Design review of an antibody Fv against a DUF4325 domain-containing protein from Bacteroidales

Target sequence: MQTLLLADLIGTELQSRTEAKRILTYISSSTYEKDIVIDFQGVMFISRSFADEFCEITEQHKLTHTIDVINKNEYVETVLDIVLRNRYQPKNVPDTGETKTFRDMDSLSEFLLTI

Starting Fv, numbered sequentially along each chain: VH: QVQLQQSGADLVRPGASVKLSCTASGFNINRNLIHWVKQRPEQGLEWIGRILLDFDYTKYAPKFQDKATLTADTSSNTAYLQLSSLTSEDTAVYYCGRFDEEASWGQGTTLTVSS VL: DIVMTQSQKLMSTSVGDRVSITCKASQIISKYFAWYQQKPGQSPKPLIYLASTRNTGVPDRFTGSGSGTDFTLTINNVQSDDLADYFCLQSSYTPYTFGAGTKLELK

Computed backbone of the complex, before any changes:
Amino acid sequence: MQTLLLADLIGTELQSRTEAKRILTYISSSTYEKDIVIDFQGVMFISRSFADEFCEITEQHKLTHTIDVINKNEYVETVLDIVLRNRYQPKNVPDTGETKTFRDMDSLSEFLLTI
Amino acid sequence: QVQLQQSGADLVRPGASVKLSCTASGFNINRNLIHWVKQRPEQGLEWIGRILLDFDYTKYAPKFQDKATLTADTSSNTAYLQLSSLTSEDTAVYYCGRFDEEASWGQGTTLTVSS
Amino acid sequence: DIVMTQSQKLMSTSVGDRVSITCKASQIISKYFAWYQQKPGQSPKPLIYLASTRNTGVPDRFTGSGSGTDFTLTINNVQSDDLADYFCLQSSYTPYTFGAGTKLELK
């Protein structure tokens, strides 16, 4: 199991797709470890662009790694939930506000397995 | 210094509408989830909903879906709770706040609905 | 909706005692669970988030524990300043719900 503490590896405010792609570098360097833990401890902000790229990276690696995401604050968790649901919901379906929040699932990999 | 400053006490008639304000200092309201909570002595604390302005995201507790409207304004760094069709059941103290690690609550606004 | 039950509405204690306030969820919830302190005429003050992590500035005599459905706030070496109402909050599933509170008073 390898833990990637994003606040230390990248920063406390995560602004860009480029910053998210640094996570890919760490995942790729972990050839022997299938269990990856991405730790958001100390991360206070993520942008829409970061969140979208983060979701793309984790989706691309879900069959080769078990990716677990921990210590999201409420803001980060909500932004990731919004971005994830927008990626996988059919277009032209109105957002009623009744969608299950990401906070209802403790793991991003667990959520991705339900769709 | 992080602070949430709420509008002053208000006395309104049944059937009217009211708009309560919550102004942030020390952080940007558009980048934070802002929650609203109702408190009455006999009913305790009730979560009304939350807003994340940058994502055009609102979520309401079902019992407040037809009572409350959450909005926010980036230029004044202020969140608003609008309550419609006021009754004596809306007499309460209303709080705005953030939860979790960055938890901070405003001082509360006392709303009295009386004929 | 998830019901948060604080079975003890009122607890009497003495300065220096150890007190445990419980909160039970009507179904299994995640670790997104918090404790708040409230004194008359004041807004709720955050104590614990993520079930066991103290908010900034909270004395270490306050500890949170539990998971699933059963959560506990423990106050060691109770001080007179700790006499207040204590509320739990689950923020695992919307709508978020609070316990009805436990009042801590002197014997």
């Amino acid at each position: 199991m390898q833990t990637l503490l994003l606040a230390d590896l990248i920063g406390t405010e995560l602004q860009s797709r480029t910053e998210a792609k640094r996570i890919l570098t760490y995942i790729s360097s972990s050839t022997y470890e299938k269990d990856i833990v991405i730790d958001f401890q100390g991360v206070m902000f993520i942008s829409r662009s970061f969140a979208d790229e983060f979701c793309e990276i984790t989706e691309q690696h879900k069959l080769t790694h078990t990716i677990d995401v921990i210590n999201k604050n409420e803001y980060v968790e909500t932004v990731l939930d919004i971005v994830l649901r927008n990626r996988y919901q059919p277009k032209n379906v109105p957002d009623t506000g009744e969608t299950k929040t990401f906070r209802d699932m403790d793991s991003l990999s667990e959520f991705l397995l339900t769709i | 210094q992080v602070q949430l400053q709420q509008s002053g006490a208000d006395l309104v008639r049944p059937g009217a509408s009211v708009k309560l304000s919550c102004t942030a200092s020390g952080f940007n309201i558009n980048r934070n989830l802002i929650h609203w909570v109702k408190q009455r002595p006999e009913q305790g604390l009730e979560w009304i909903g939350r807003i994340l302005l940058d994502f055009d995201y609102t979520k309401y507790a079902p019992k407040f879906q037809d009572k409350a409207t959450l909005t926010a304004d980036t230029s004044s760094n202020t969140a608003y709770l609008q309550l419609s069709s006021l009754t004596s059941e809306d007499t309460a103290v209303y709080y705005c706040g953030r939860f979790d690690e960055e938890a901070s609550w405003g001082q509360g606004t006392t709303l009295t609905v009386s004929s | 909706d998830i019901v948060m039950t604080q079975s003890q509405k009122l607890m009497s204690t003495s300065v220096g005692d150890r007190v445990s306030i419980t909160c039970k969820a009507s179904q299994i919830i995640s670790k997104y669970f918090a404790w708040y302190q409230q004194k008359p005429g004041q807004s709720p003050k955050p104590l614990i988030y993520l079930a066991s992590t103290r908010n900034t500035g909270v004395p270490d005599r306050f500890t949170g524990s539990g998971s699933g459905t059963d959560f506990t706030l423990t106050i060691n070496n109770v001080q007179s300043d700790d006499l207040a109402d204590y509320f739990c909050l689950q923020s695992s599933y919307t709508p978020y719900t609070f316990g009805a509170g436990t009042k801590l008073e002197l014997k």

All structures and binding effects described here were predicted computationally, and none was measured.

Round 1. VL p.Ser91Asp and VL p.Tyr93Leu, both in CDR-L3, were together predicted to weaken binding. In the starting design, which served as the first baseline, VL Tyr93 lay against target Asp104, while VL Ser91 had no consistent partner. The variant could not be placed reliably on the target, so its contacts were unknown, and this round could not separate the two substitutions. Neither was kept.

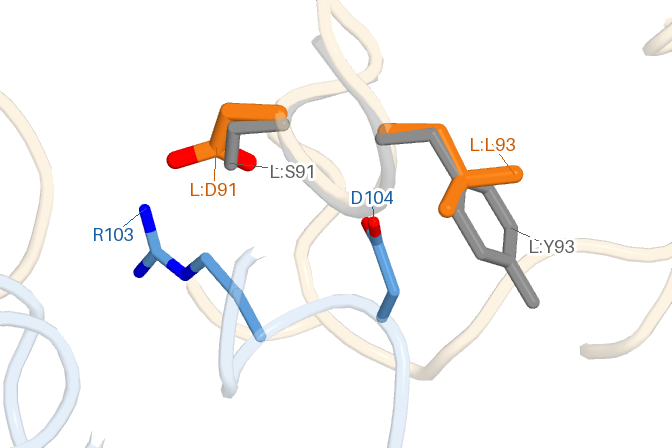
VL p.Ser91Asp and VL p.Tyr93Leu are overlaid on the baseline pose near target Arg103 and Asp104, with old side chains gray, new ones orange and target residues blue. Here and below, any dashes link polar atoms that lie close in one sampled model; the text follows the consensus of the predictions, so the two can differ.

Round 2. VH p.Phe99Leu in CDR-H3 was predicted to be harmless, with no clear benefit. Phenylalanine only grazed target Glu74, and leucine did the same, which suggested that the aromatic ring contributed little to the interface. Elsewhere, VL Ser30 gained a contact with target Asp104. The baseline stayed as it was.

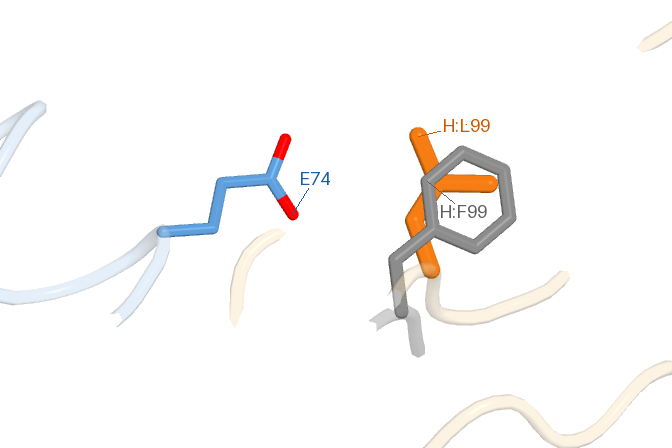
VH p.Phe99Leu is shown beside target Glu74.

Round 3. Combining VH p.Leu33Trp in CDR-H1 with VH p.Phe55Met in CDR-H2 was expected to hurt. VH Leu33 had rested on target Glu74 and Thr78, and VH Phe55 had covered target Arg48, Val79 and Ile82. No dependable arrangement emerged for the variant. Tryptophan may have crowded its site, or flexible methionine may have replaced the flat ring poorly. Both were dropped.

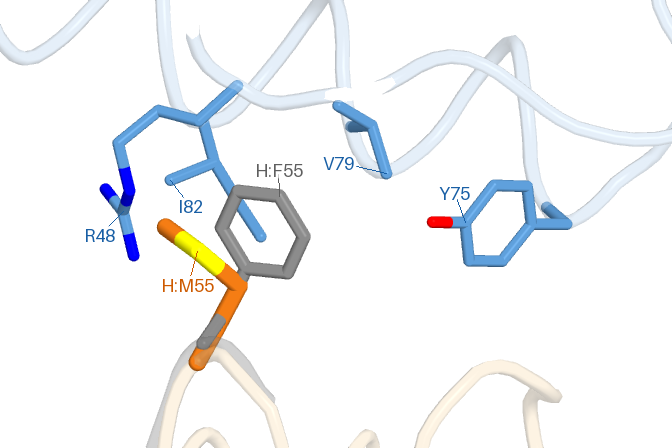
VH p.Phe55Met is overlaid on the baseline pose with target Arg48, Tyr75, Val79 and Ile82.

Round 4. VH p.Asn32Glu in CDR-H1 and VL p.Tyr93Arg were jointly predicted to destabilize the complex. VH Asn32 had made no lasting target contact, whereas VL Tyr93 had touched target Asp104. Arginine could in principle pair with that aspartate, but the modelled complex was too uncertain to establish such a pairing or explain the loss. The baseline was retained.

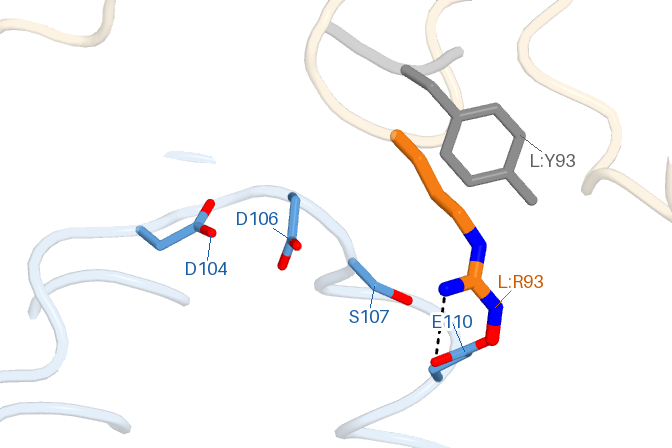
VL p.Tyr93Arg appears with target Asp104, Asp106, Ser107 and Glu110.

Round 5. The pairing of VH p.Arg31Phe in CDR-H1 with VH p.Leu52Phe in CDR-H2 was predicted to be harmful. VH Arg31 had formed a salt bridge with target Glu13 and leaned on target Phe45, while VH Leu52 had met target Tyr75. The substitutions removed a charge and introduced rigid rings, either of which might have disturbed the fit. The variant's position on the target remained unresolved, and it was set aside.

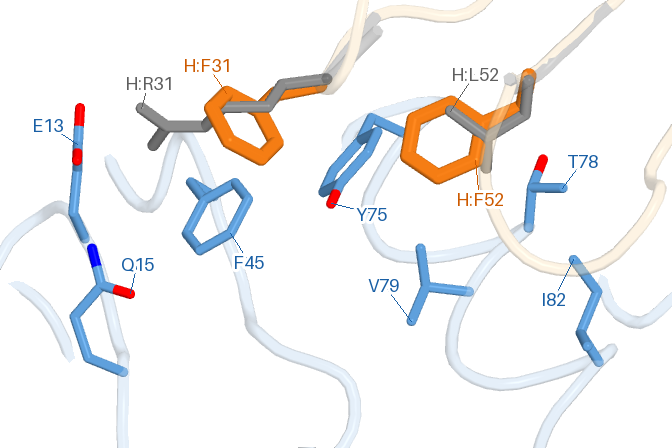
VH p.Arg31Phe and VH p.Leu52Phe are overlaid on the baseline pose near target Glu13, Phe45, Tyr75 and Thr78.

Round 6. VH p.Leu52Met alone was predicted to weaken binding. Leucine had sat against target Tyr75, and no trustworthy contacts could be assigned to methionine. Because both side chains are nonpolar and similar in size, the result suggested that the branched shape of leucine mattered as well as its hydrophobicity. Leucine stayed.

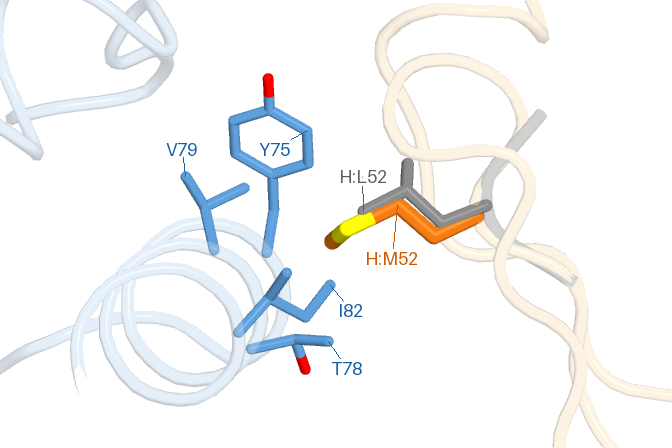
VH p.Leu52Met is superimposed on the baseline pose with target Tyr75, Thr78, Val79 and Ile82.

Round 7. The single substitution VH p.Arg31Ser was expected to hurt. Serine is short and uncharged, so it probably could neither replace the salt bridge to target Glu13 nor offer much surface to target Phe45. The variant lacked a well-defined binding mode, leaving open which loss mattered more. Arginine was retained.

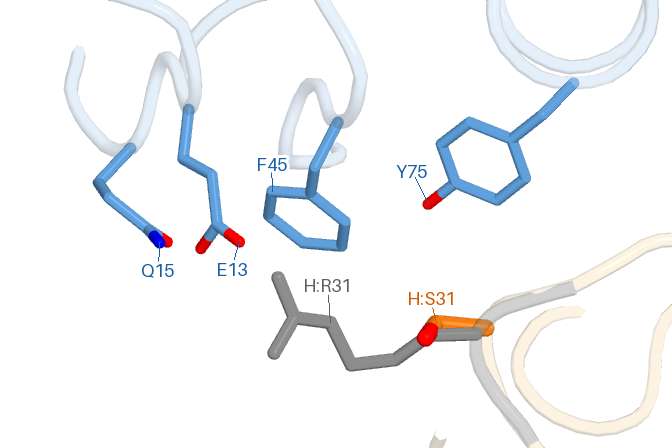
VH p.Arg31Ser is overlaid on the baseline pose with target Glu13, Gln15, Phe45 and Tyr75.

Round 8. On its own, VL p.Ser91Asp was predicted to destabilize the complex. Serine had no regular target contact to lose, and aspartate could not be located with confidence, so contacts did not explain the result. One possibility was that added negative charge was unwelcome near target Glu74, which the same loop engaged through VL Tyr96. The substitution, which could have accounted for the outcome of round 1, was discarded.

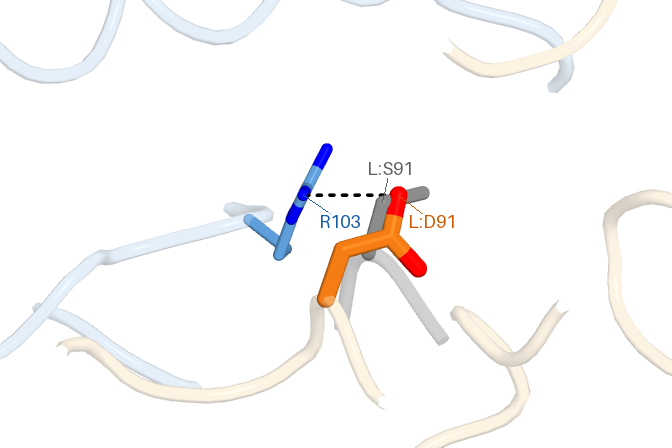
VL p.Ser91Asp is shown with target Arg103.

Round 9. VL p.Tyr32Lys in CDR-L1 was predicted to strengthen binding. Tyrosine had hydrogen-bonded to target Glu77. Lysine formed a salt bridge with that glutamate and added a hydrogen bond to the backbone of target Lys72. Its flexible, positively charged side chain apparently suited a site offering both a carboxylate and a backbone carbonyl. VH His35 lost its packing against target Glu74 but kept its hydrogen bond. This variant became the baseline.

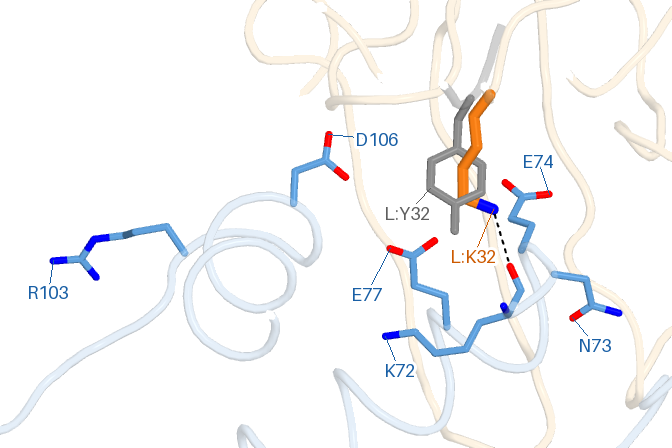
VL p.Tyr32Lys appears with target Lys72, Asn73, Glu74 and Glu77.

Round 10. Together, VH p.Tyr57Leu and VH p.Lys59Tyr in CDR-H2 were predicted to weaken binding greatly. In the baseline, VH Tyr57 lay over target Thr78 and Ile82, and VH Lys59 contacted target Asp104 and formed a salt bridge with it. The variant settled into no convincing orientation. Losing the charge pair was a plausible cause, although the change at VH position 57 could also have contributed. Neither was carried forward.

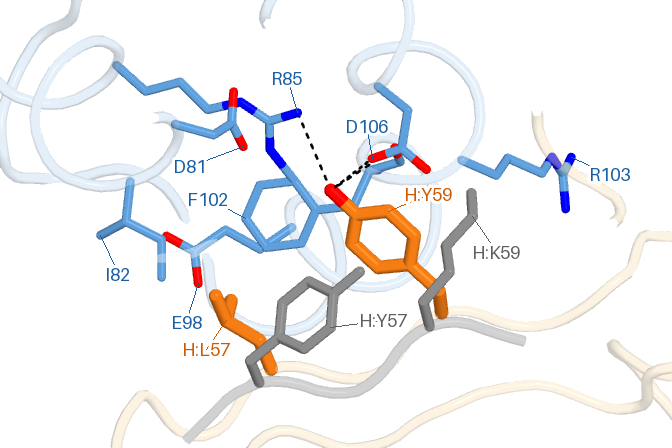
VH p.Tyr57Leu and VH p.Lys59Tyr are shown with target residues including Asp81, Ile82, Arg85 and Arg103.

Round 11. VH p.Glu101Trp in CDR-H3 was expected to make little difference. Glutamate had only brushed target Met44, whereas tryptophan packed against target Met44 and Asn73, and the Fv shifted on the target. The added contact brought no clear predicted gain, perhaps because the shift offset it. The baseline kept its glutamate.

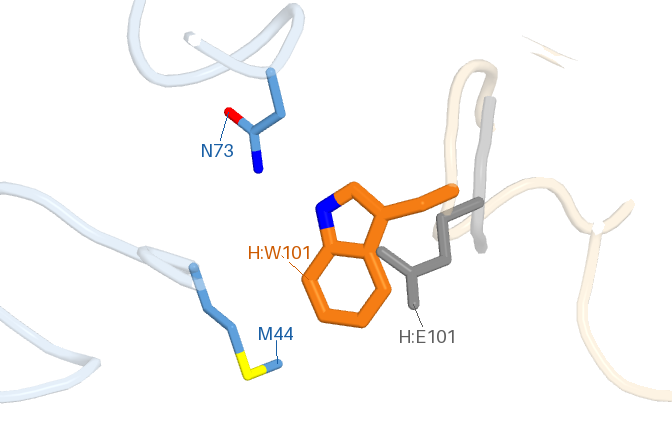
VH p.Glu101Trp is drawn beside target Met44 and Asn73.

Round 12. VH p.Phe99Leu combined with VL p.Ser91Arg was predicted to stabilize the complex. VH position 99 gave up its faint contact with target Glu74, while VL Arg91 just reached that residue, which serine had not. The Fv moved, and VH Asp100 came to rest against the same glutamate. Positive charge near these acids may have helped, a reading consistent with the neutral result for leucine in round 2. Arginine was never tried alone, however, so the gain belonged to the pair. Both entered the baseline.

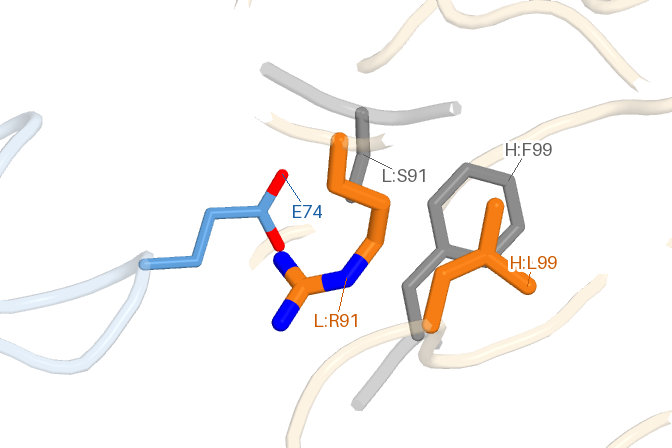
VL p.Ser91Arg and VH p.Phe99Leu are shown with target Glu74.

Round 13. VH p.Leu33Tyr with VL p.Tyr96His in CDR-L3 was predicted to be very harmful. VH Leu33 had contacted target Glu74, Tyr75 and Thr78. Tyrosine still touched Glu74 and hydrogen-bonded to Thr78, but no longer met Tyr75. At VL position 96, histidine lost the hydrogen bond to target Glu74 and found no stable replacement. As the Fv shifted, VH Leu52 gained target Thr78, VH Asp54 and Phe55 gained target Tyr75, and VH Phe55 left target Arg48. These new contacts apparently did not make up for the lost ones, though neither substitution could be blamed alone. The pair was rejected.

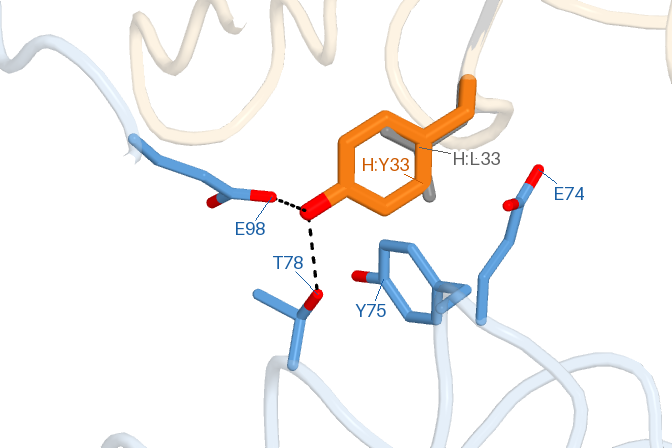
VH p.Leu33Tyr is shown near target Glu74, Tyr75 and Thr78, with the baseline Fv superimposed on the new pose.

Round 14. VH p.Arg31Thr plus VH p.Leu33Pro was expected to hurt severely. The pair replaced both the arginine that engaged target Glu13 and Phe45 and the leucine that met target Glu74, Tyr75 and Thr78. Proline might also have distorted the CDR-H1 backbone, but no reliable structure was available to show this. The baseline was unchanged.

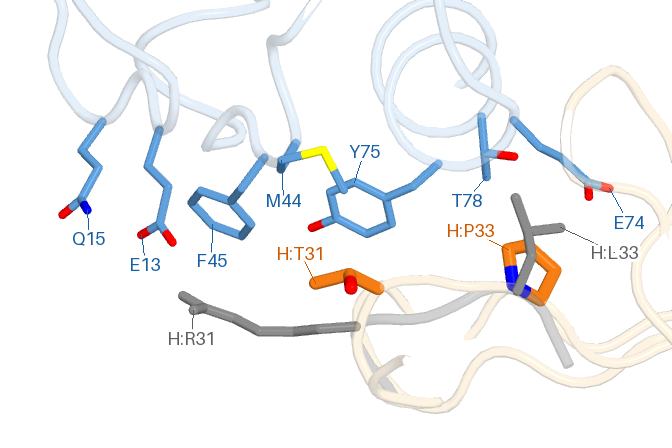
VH p.Arg31Thr and VH p.Leu33Pro appear with target Glu13, Phe45, Glu74, Tyr75 and Thr78.

Round 15. VL p.Lys32Gln was predicted to weaken binding. Glutamine only skimmed target Lys72 and Glu77, where lysine had made a backbone hydrogen bond and a salt bridge. Tyrosine and glutamine can both donate hydrogen bonds, yet both fared worse than lysine, which pointed to positive charge as the useful feature. Lysine remained.

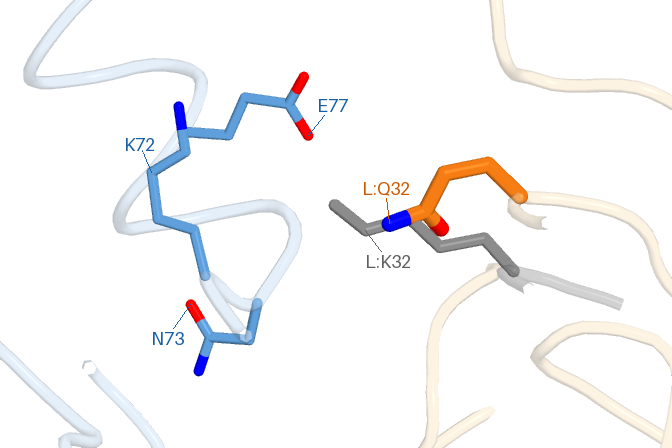
VL p.Lys32Gln is drawn with target Lys72, Asn73 and Glu77.

Round 16. VH p.Asp54Glu and VH p.Tyr57Asp in CDR-H2 were together expected to help. VH Asp54 had scarcely reached target Arg48, whereas the longer glutamate hydrogen-bonded to target Tyr75. VH Asp57 kept tyrosine's contact with target Ile82, gave up Thr78 and formed a salt bridge with target Arg85. Elsewhere, the salt bridges from VH Arg31 to target Glu13 and from VH Arg50 to target Glu74 disappeared, and VH Arg50 ended up near the similarly charged target Arg85. The new polar contacts seemingly outweighed these costs, although their separate contributions were unknown. Both substitutions were kept.

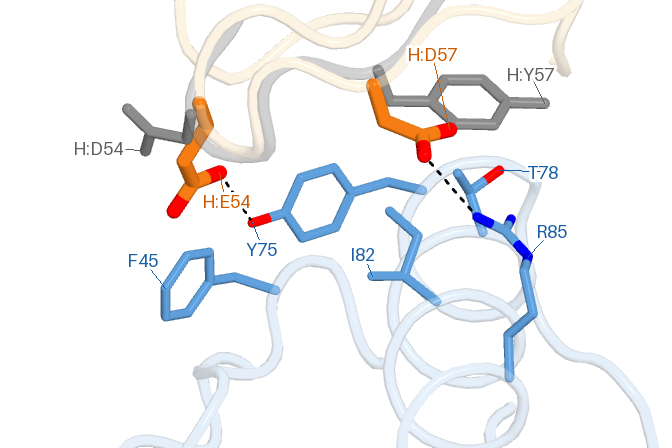
VH p.Asp54Glu and VH p.Tyr57Asp are shown with target Tyr75, Thr78, Ile82 and Arg85.

The best design overall came from round 16: VH: QVQLQQSGADLVRPGASVKLSCTASGFNINRNLIHWVKQRPEQGLEWIGRILLEFDDTKYAPKFQDKATLTADTSSNTAYLQLSSLTSEDTAVYYCGRLDEEASWGQGTTLTVSS VL: DIVMTQSQKLMSTSVGDRVSITCKASQIISKKFAWYQQKPGQSPKPLIYLASTRNTGVPDRFTGSGSGTDFTLTINNVQSDDLADYFCLQRSYTPYTFGAGTKLELK

It carried VH p.Asp54Glu, p.Tyr57Asp and p.Phe99Leu, together with VL p.Tyr32Lys and p.Ser91Arg. It was predicted to bind far better than the starting Fv, and its interface was modelled with moderate confidence.

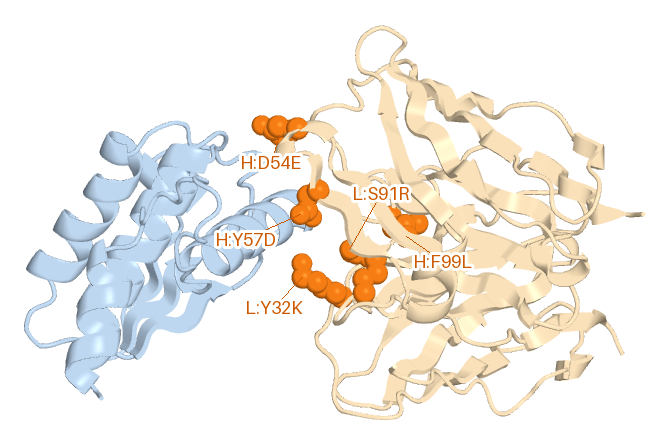
The whole final complex is shown with the target pale blue, the Fv pale orange and the side chains that differ from the start as orange spheres.

The predictions favored a binder that matched the charges along the target's helical surface from Glu74 to Arg85. In the final model, target Glu74 received hydrogen bonds from VH His35 and VL Tyr96, and by then formed a salt bridge with VL Arg91. VH Asp100 hydrogen-bonded to its backbone despite their like charges. Target Glu77 was best served by lysine at VL position 32. Acids at VH positions 54 and 57 were favored as a pair, reaching target Tyr75 and Arg85 respectively.

For packing, the predictions favored leucines at VH positions 33 and 52 against target Tyr75 and Thr78, the ring of VH Phe55 over target Arg48, Val79 and Ile82, and the long side chain of VH Arg31 on target Phe45. Single substitutions argued against serine at VH 31, methionine at VH 52, glutamine at VL 32 and aspartate at VL 91. Evidence from pairs, which was less specific, also discouraged large aromatics or proline at VH 33 and the replacement of VH Phe55, VH Lys59, VL Tyr93 or VL Tyr96. Overall, the predictions favored preserving this packing and placing complementary charges around it.